The problem at this site on a bacterial flavodoxin is to complement a mixed surface, where threonine-rich loops lie near exposed aromatic, aliphatic and charged side chains. A nanobody must make up for the water it strips from polar groups while fitting closely against the nonpolar ones. All structures and outcomes here come from computation, and none has been checked by experiment.

Target sequence: MSNGKIGIFFGTETGTTRLIAKKIHKLLGADLADKPVNVNRIQAADLLQYDALILGTPSYGVGDIPGLSAGCLERNWEEFLAQFGQPDLTGKRIAFFGLGAQERYADRFASSLMALYTLFKNLGADMVGDWSTDGYTFEHSASVVEGRFVGLVIDQRTQGMHTEERLRTWVEQVKPLLLETLTSSQAADNLQGATA

Starting nanobody: QVQLQESGGGLVQAGGSLRLSCAASGYISSIPIMGWYRQAPGKEREFVAAIKTDGRIRYADSVKGRFTISRDNAKNTVYLQMNSLKPEDTAVYYCAAVDRATDGLDYWGQGTQVTVSS

The predicted pose of the binder on its target:
């Protein structure tokens, strides 16, 4: 089923989440990852063919899943998930990234990231790619668990100068974890040696 | 920091017209997407229309052909021309705007009442 690469999928309204996804793809390289695809252009099977995934979301303040009912102009995660059903994601490893504006939503920063993270975790996926809160100035975020964000948080409004470094650092952290899931589960023997 | 101010609501007889305006303040550059939502008493908020800076438009099926959205990018102002109004169009109309930096629908106005009498 898996094509042996990392799948990258995102929802977007204005293209900013797509831009971040494309930067992640460039950092991973085409040998390791397929080109990012907007979730409004796929069916569930297109995402489910991957065992290693990077998923991205725009911000929706109070934990709403982005979509038409949450006020999006374009179809987004909500419409994709309506056809997704409740597949068993056991054996898949997923890293999330999300956008936010910590000064605009200081009391709810990156809360939509948590909504999507929780959905995929509850379906059985192995969630990776937690991220330090160092250097952020938010008051509260539902996406902080035990002192860390559940995924990468990007603030283009107030901290855009940090985005490239944050992306590079995060990709270097999640890449080995995602590549681990692409090796045979029966052989789960030699992650470092299996994919050289 | 960005504020949306709606205007133009009111009472109108069925078959009549109203023009809503929504001005964004506190923003230096063009807002990529602006739109209108409405909420009738006891009902969920619903999408009405939205327009991108490049002129692309989406309408809800219930208003297509009767409502026209337009925008003035230089003023960050969006308009909703509502023609052939029906009692079912009675609602509070909210202006909404997308923030490019968050790629999400982050700004809402306080709403303006539209009442269509039969």
């Amino acid at each position: 089923m898996s094509n042996g690469k990392i799948g990258i999928f995102f929802g977007t309204e204005t293209g900013t989440t797509r831009l971040i996804a494309k930067k992640i793809h460039k950092l991973l390289g085409a040998d390791l990852a397929d080109k990012p695809v907007n979730v409004n252009r796929i069916q569930a099977a297109d995402l489910l063919q991957y065992d290693a995934l990077i998923l991205g979301t725009p911000s929706y303040g109070v934990g709403d899943i982005p979509g038409l009912s949450a006020g999006c102009l374009e179809r987004n995660w909500e419409e994709f998930l309506a056809q997704f059903g409740q597949p068993d994601l056991t054996g898949k490893r997923i890293a999330f990234f999300g956008l936010g504006a910590q000064e605009r939503y200081a009391d709810r920063f990156a809360s939509s990231l948590m909504a999507l993270y929780t959905l995929f975790k509850n379906l059985g996926a192995d969630m990776v790619g937690d991220w330090s809160t160092d250097g952020y100035t938010f008051e509260h975020s539902a996406s902080v668990v035990e002192g860390r964000f559940v995924g990468l948080v990007i603030d283009q409004r107030t901290q855009g100068m940090h985005t490239e470094e944050r992306l590079r650092t995060w990709v270097e952290q999640v890449k080995p974890l995602l590549l681990e899931t692409l090796t045979s589960s029966q052989a789960a023997d030699n992650l470092q040696g299996a994919t050289a | 920091q960005v504020q949306l101010q709606e205007s133009g609501g009111g009472l109108v007889q069925a078959g009549g017209s109203l023009r809503l305006s929504c001005a964004a303040s506190g923003y230096i550059s063009s807002i990529p997407i602006m739109g209108w939502y409405r909420q009738a008493p006891g009902k969920e908020r619903e999408f009405v229309a939205a327009i991108k800076t490049d002129g692309r438009i989406r309408y809800a099926d219930s208003v297509k052909g009767r409502f026209t959205i337009s925008r003035d990018n230089a003023k960050n102002t969006v308009y909703l021309q509502m023609n052939s109004l029906k009692p079912e169009d009675t609602a509070v109309y909210y202006c909404a705007a997308v923030d490019r930096a968050t790629d999400g629908l982050d700004y809402w106005g306080q709403g303006t009442q539209v009442t269509v009498s039969s």

Numbering runs sequentially along each chain rather than by an antibody scheme. Mutations are always in the nanobody, and target residues are labelled as such.

## Variant 1

What does A101→L, in CDR3, do to the starting design?

Prediction: Computed binding goes up, and this becomes the current lead. Both residues rest against target Q156 and R157, but leucine probably covers more of their side-chain carbons. The gain comes despite K52 losing its salt bridge to target E74.

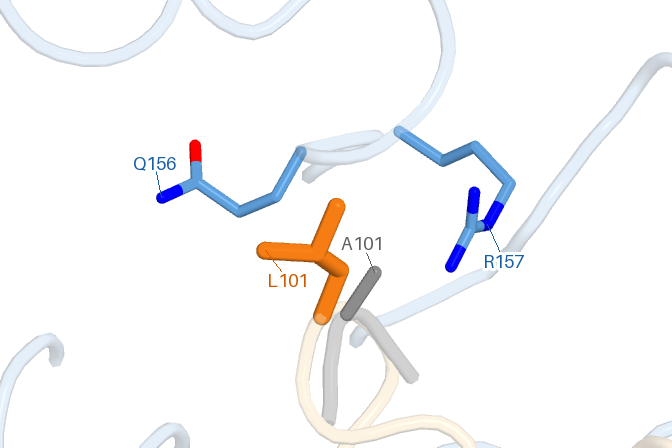
A101→L beside target Q156 and R157, with the old side chain gray, the new one orange and target residues blue. Only one of the repeated predictions is pictured each time, with dashes for its possible hydrogen bonds; the text follows the consensus of the predictions, so the two can differ.

## Variant 2

How does CDR3 respond to T102→S + D103→S + D106→P?

Prediction: The variant ranks far lower, with no reliable docking. In the lead, D103 hydrogen-bonds to target T12, T14 and T17 and the surrounding backbone, a network serine probably cannot sustain. Backbone bonds from T102 to target S59 and D106 to target R104 and Y105 may also suffer.

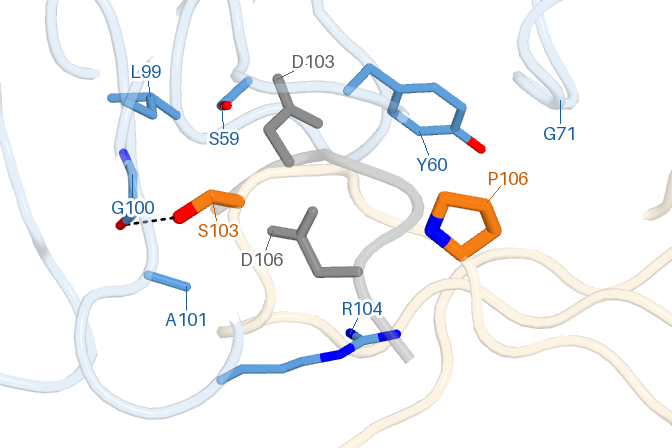
D103→S and D106→P with target S59, Y60 and R104.

## Variant 3

What follows from I33→F + A50→H + Y107→W, one mutation per CDR?

Prediction: Computed binding falls steeply. H50 gains a hydrogen bond to the target G71 backbone, but position 33 loses touch with target E13 and position 107 stops bonding to target R157. Y37 and R58 also lose bonds to the target backbone, suggesting that the added bulk disturbs the fit.

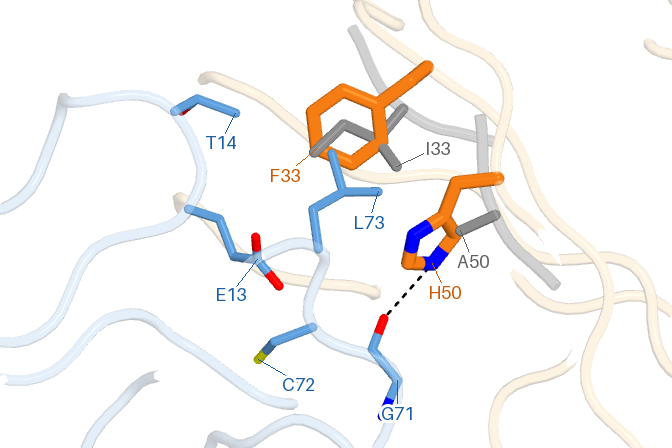
I33→F and A50→H near target E13, G71 and L73.

## Variant 4

What is the effect of D99→Y in CDR3?

Prediction: It is expected to be deleterious. Aspartate forms a salt bridge with target R157, whereas tyrosine only grazes it. A new bond from R100 to the target T14 backbone apparently cannot replace the charge pair.

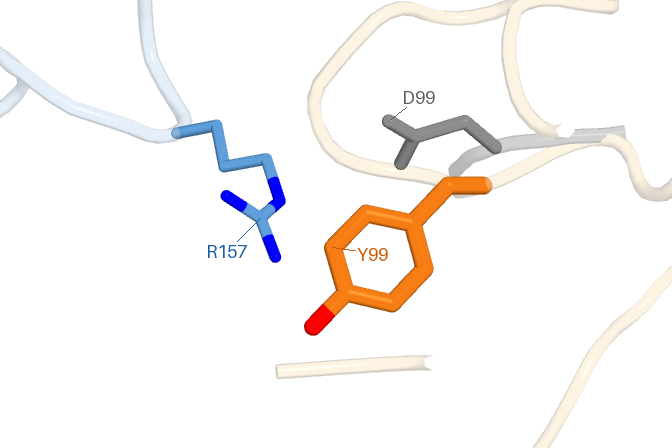
D99→Y beside target R157.

## Variant 5

How does T102→D + D103→Y + D106→E fare in CDR3?

Prediction: It ranks much lower, and its placement is uncertain. Tyrosine seems ill-suited to the threonine loop that surrounds D103, and an acid at 102 would face nonpolar target G100 and A101. Neither explanation is tested alone.

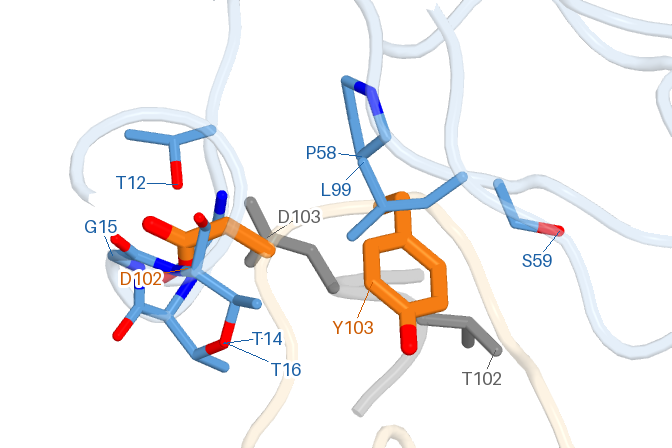
D103→Y and T102→D, overlaid on the earlier design's pose, near target T12–T16 and S59.

## Variant 6

What happens with R56→W in CDR2, joined by L101→F + G104→R in CDR3?

Prediction: The combination is modelled as strongly deleterious, with no dependable complex. Tryptophan cannot keep R56's salt bridge to target E74, and 101 grows bulkier. Arginine may also crowd target S59 and Y60, which G104 just brushes.

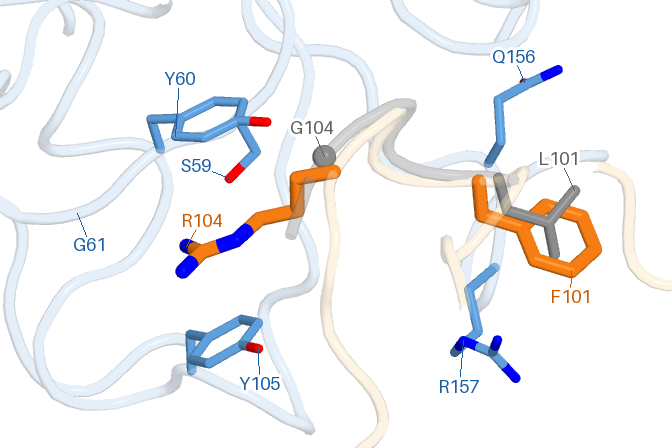
L101→F and G104→R near target S59, Y60, Q156 and R157.

## Variant 7

Where does I33→Y + G104→L + L105→F, spanning CDR1 and CDR3, rank?

Prediction: Far lower, without a credible binding geometry. In the lead, I33 meets target E13 and L73, while L105 lies against target Y60. All three replacements are larger, so crowding is plausible.

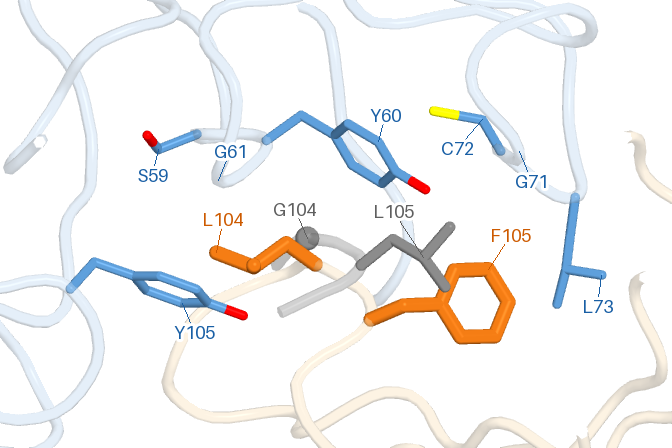
L105→F and G104→L around target S59 and Y60.

## Variant 8

What does R56→F do in CDR2?

Prediction: The mutation is expected to be neutral, so the lead stands. A salt bridge with target E74 gives way to nonpolar contact with target L73, apparently an even trade.

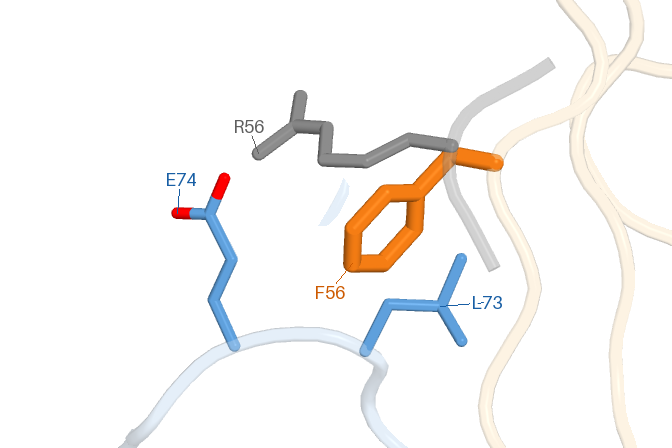
R56→F beside target L73 and E74.

## Variant 9

How does CDR3 take G104→F alone?

Prediction: Computed binding drops sharply. Phenylalanine makes fuller contact with target S59 and Y60 and reaches Y105, but the nanobody shifts. Y37 loses its bond to the target A70 backbone, although K52 regains target E74. With arginine and leucine also present in much poorer variants, this position probably needs glycine's small size or flexibility.

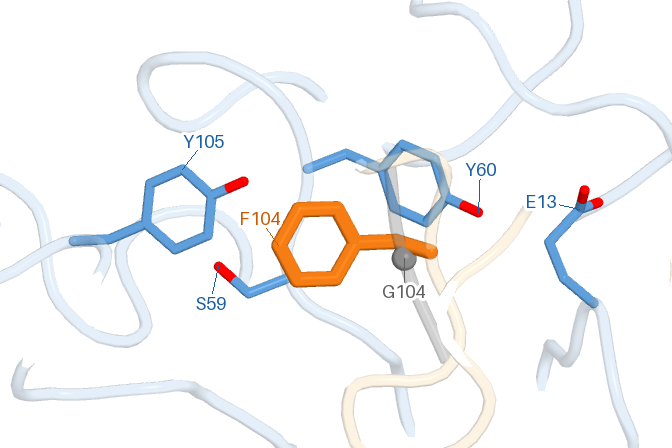
G104→F among target S59, Y60 and Y105.

## Variant 10

What results from I57→P in CDR2 with L101→I + Y107→F in CDR3?

Prediction: The variant ranks much lower. I101 keeps leucine's partners, but F107 lacks the hydroxyl that bonded to target R157. Proline gives up a faint contact with target L73 and may distort CDR2, as K52 replaces R56 in pairing with target E74. The blame cannot be divided.

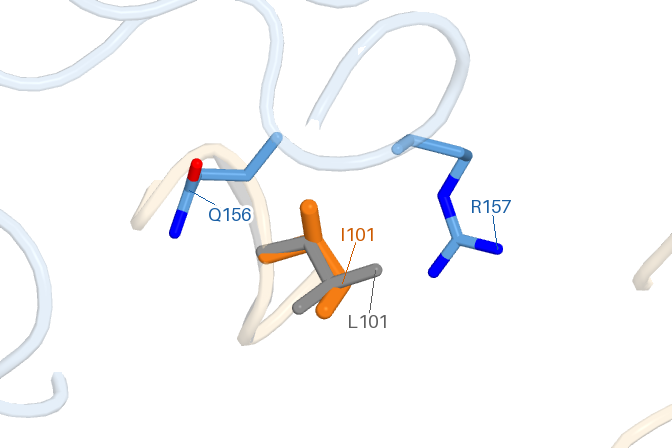
L101→I beside target Q156 and R157.

## Variant 11

Does V98→H, in CDR3, change the ranking?

Prediction: Computed binding holds about level, and the mutation is not kept. Histidine hydrogen-bonds to target T14, which valine hardly reaches. The cost of dehydrating those polar groups may cancel the gain.

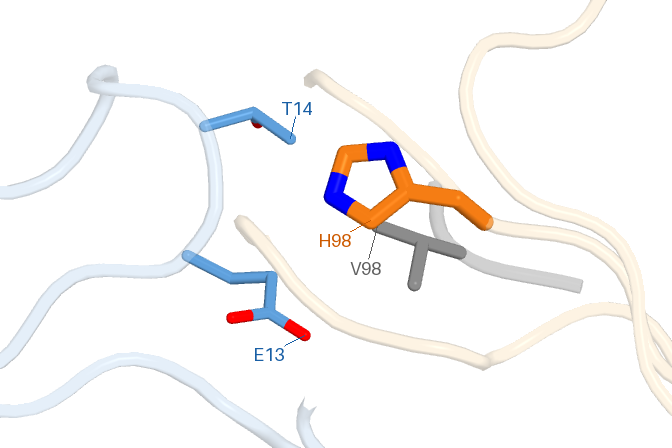
V98→H near target E13 and T14.

## Variant 12

How does L101→F perform by itself?

Prediction: Computed binding goes down. The partners remain target Q156 and R157, so contacts alone do not explain the loss. A rigid ring may fit there less well than a branched aliphatic chain.

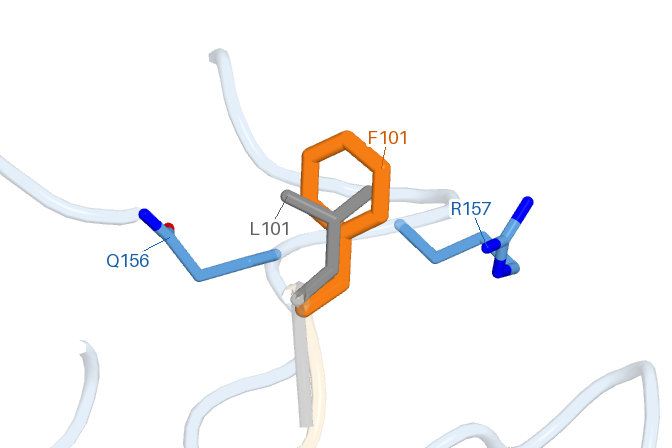
L101→F against target Q156 and R157.

## Variant 13

What comes of I33→Y + T102→I + D106→E, across CDR1 and CDR3?

Prediction: The set is modelled as deleterious. Y33 retains target E13 and L73, and I102 keeps the backbone bond to target S59. E106 loses the backbone bond to target R104, a possible cause, though most contacts survive.

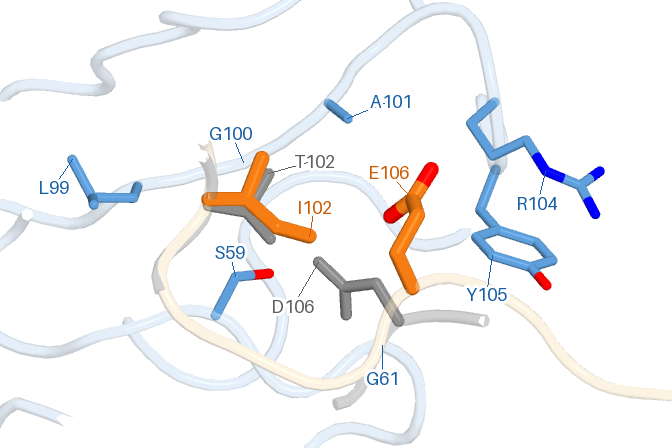
T102→I and D106→E near target S59, R104 and Y105.

## Variant 14

What does the CDR2 charge reversal R58→E do?

Prediction: Computed binding goes down by a wide margin. Arginine hydrogen-bonds to the backbone of target L68 and C72 and lies along L68 and L73 of the same chain. Glutamate makes no lasting contact, probably because it is shorter and cannot donate to backbone carbonyls.

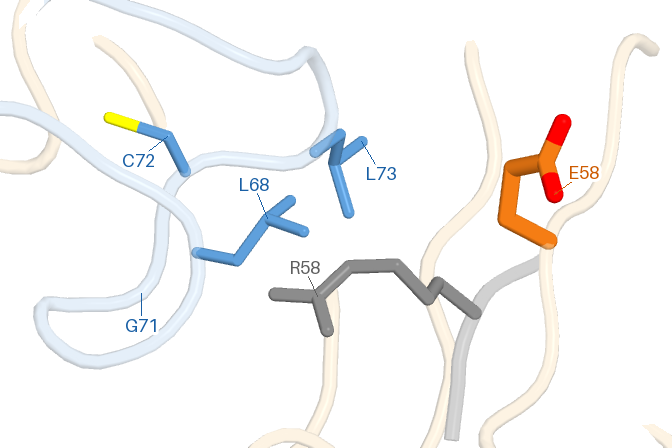
R58→E near target L68, C72 and L73.

## Variant 15

How does P32→G + T53→D + L101→I, touching each CDR, compare with the lead?

Prediction: It ranks higher and becomes the current lead. Position 32 lets go of target T14, and R100 now packs there. Position 53 stays clear of the target, I101 keeps target Q156 and R157, and T102 loses its backbone bond to target S59. These contacts do not account for the gain, and no single mutation can be credited.

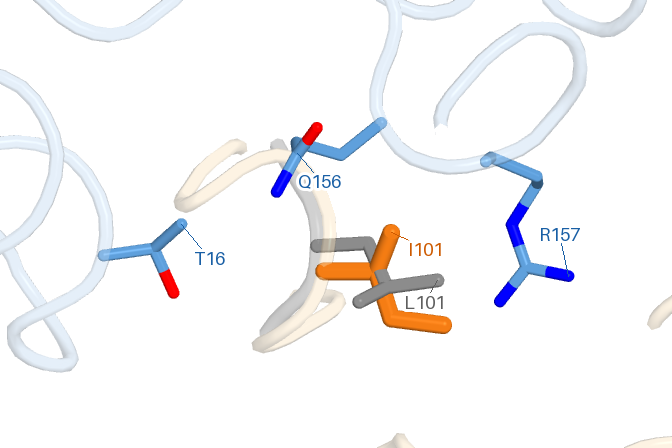
L101→I with target T16, Q156 and R157.

## Variant 16

What does I33→L + R58→L + L105→I do across the three CDRs?

Prediction: It is expected to be highly deleterious, leaving the docking unresolved. Leucine, like glutamate, cannot supply R58's hydrogen bonds to the target backbone. Altered branching against target L73 and Y60 may contribute.

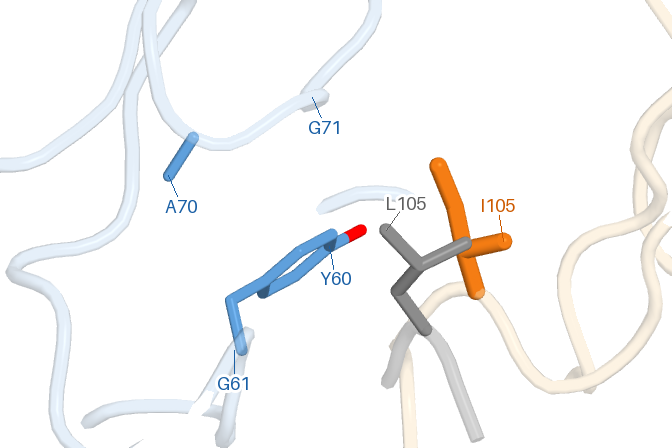
L105→I near target Y60 and G71.

## Variant 17

What is the effect of A50→P in CDR2?

Prediction: The ranking is essentially unchanged, and the lead stays. Proline sits more firmly against target L73 than alanine does, and a few contacts appear elsewhere. Backbone strain might offset these gains.

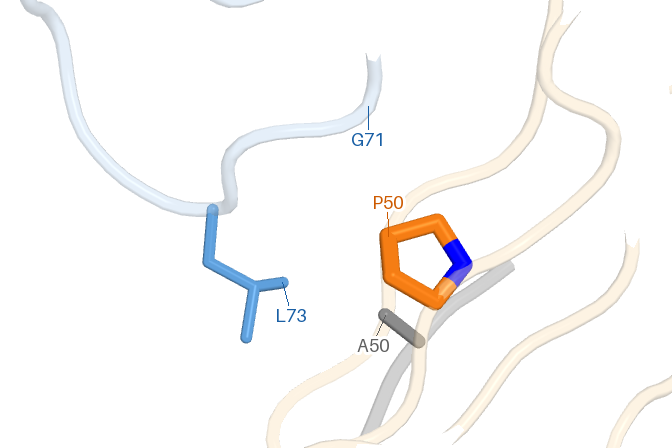
A50→P beside target G71 and L73.

## Variant 18

How does Y107→S fare in CDR3?

Prediction: Computed binding falls greatly. Tyrosine packs against target R104 and R157 and hydrogen-bonds to the latter, while serine makes only a backbone bond to target Y105. Variants containing tryptophan or phenylalanine here also lose the target R157 bond, suggesting that both ring and hydroxyl matter.

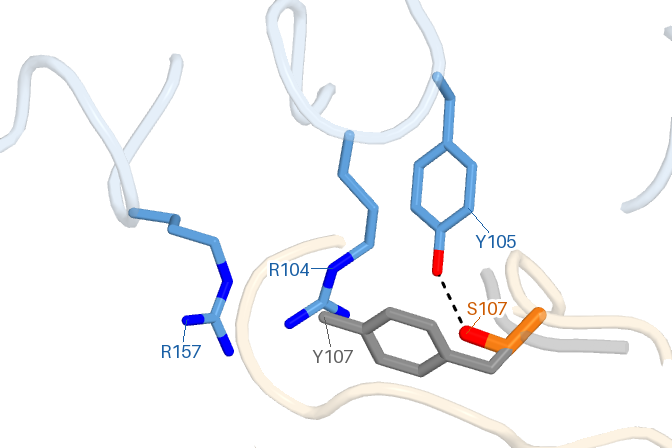
Y107→S near target R104, Y105 and R157.

## What the target wants

The best design is variant 15, carrying P32→G + T53→D + A101→I. It ranks far higher than the start, and its predicted interface is moderately confident.

Final nanobody: QVQLQESGGGLVQAGGSLRLSCAASGYISSIGIMGWYRQAPGKEREFVAAIKDDGRIRYADSVKGRFTISRDNAKNTVYLQMNSLKPEDTAVYYCAAVDRITDGLDYWGQGTQVTVSS

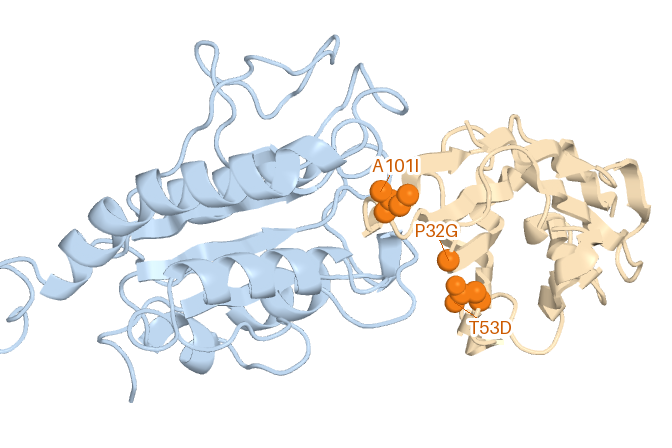
The final complex, with the target pale blue, the nanobody pale orange and side chains that differ from the start as orange spheres.

The predictions favor a CDR3 that places D103 in the target's T12–T17 loop, although that aspartate is only ever changed alongside other residues. Around target R157, they favor an acid at 99, leucine or isoleucine at 101, and tyrosine at 107. G104 appears to leave needed room beside target Y60, where L105 packs.

On the other flank, the models favor arginine at 58 to bond with the backbone of target L68 and C72, while I33 covers target L73. Positions 50, 56 and 98 each tolerate a substitution without predicted gain.

The predictions argue against bulk at 104, aromatic rings at 99 or 101, and removal of the R58 or Y107 side-chain hydrogen bonds. Extra contacts seem to help little when they displace existing polar partners.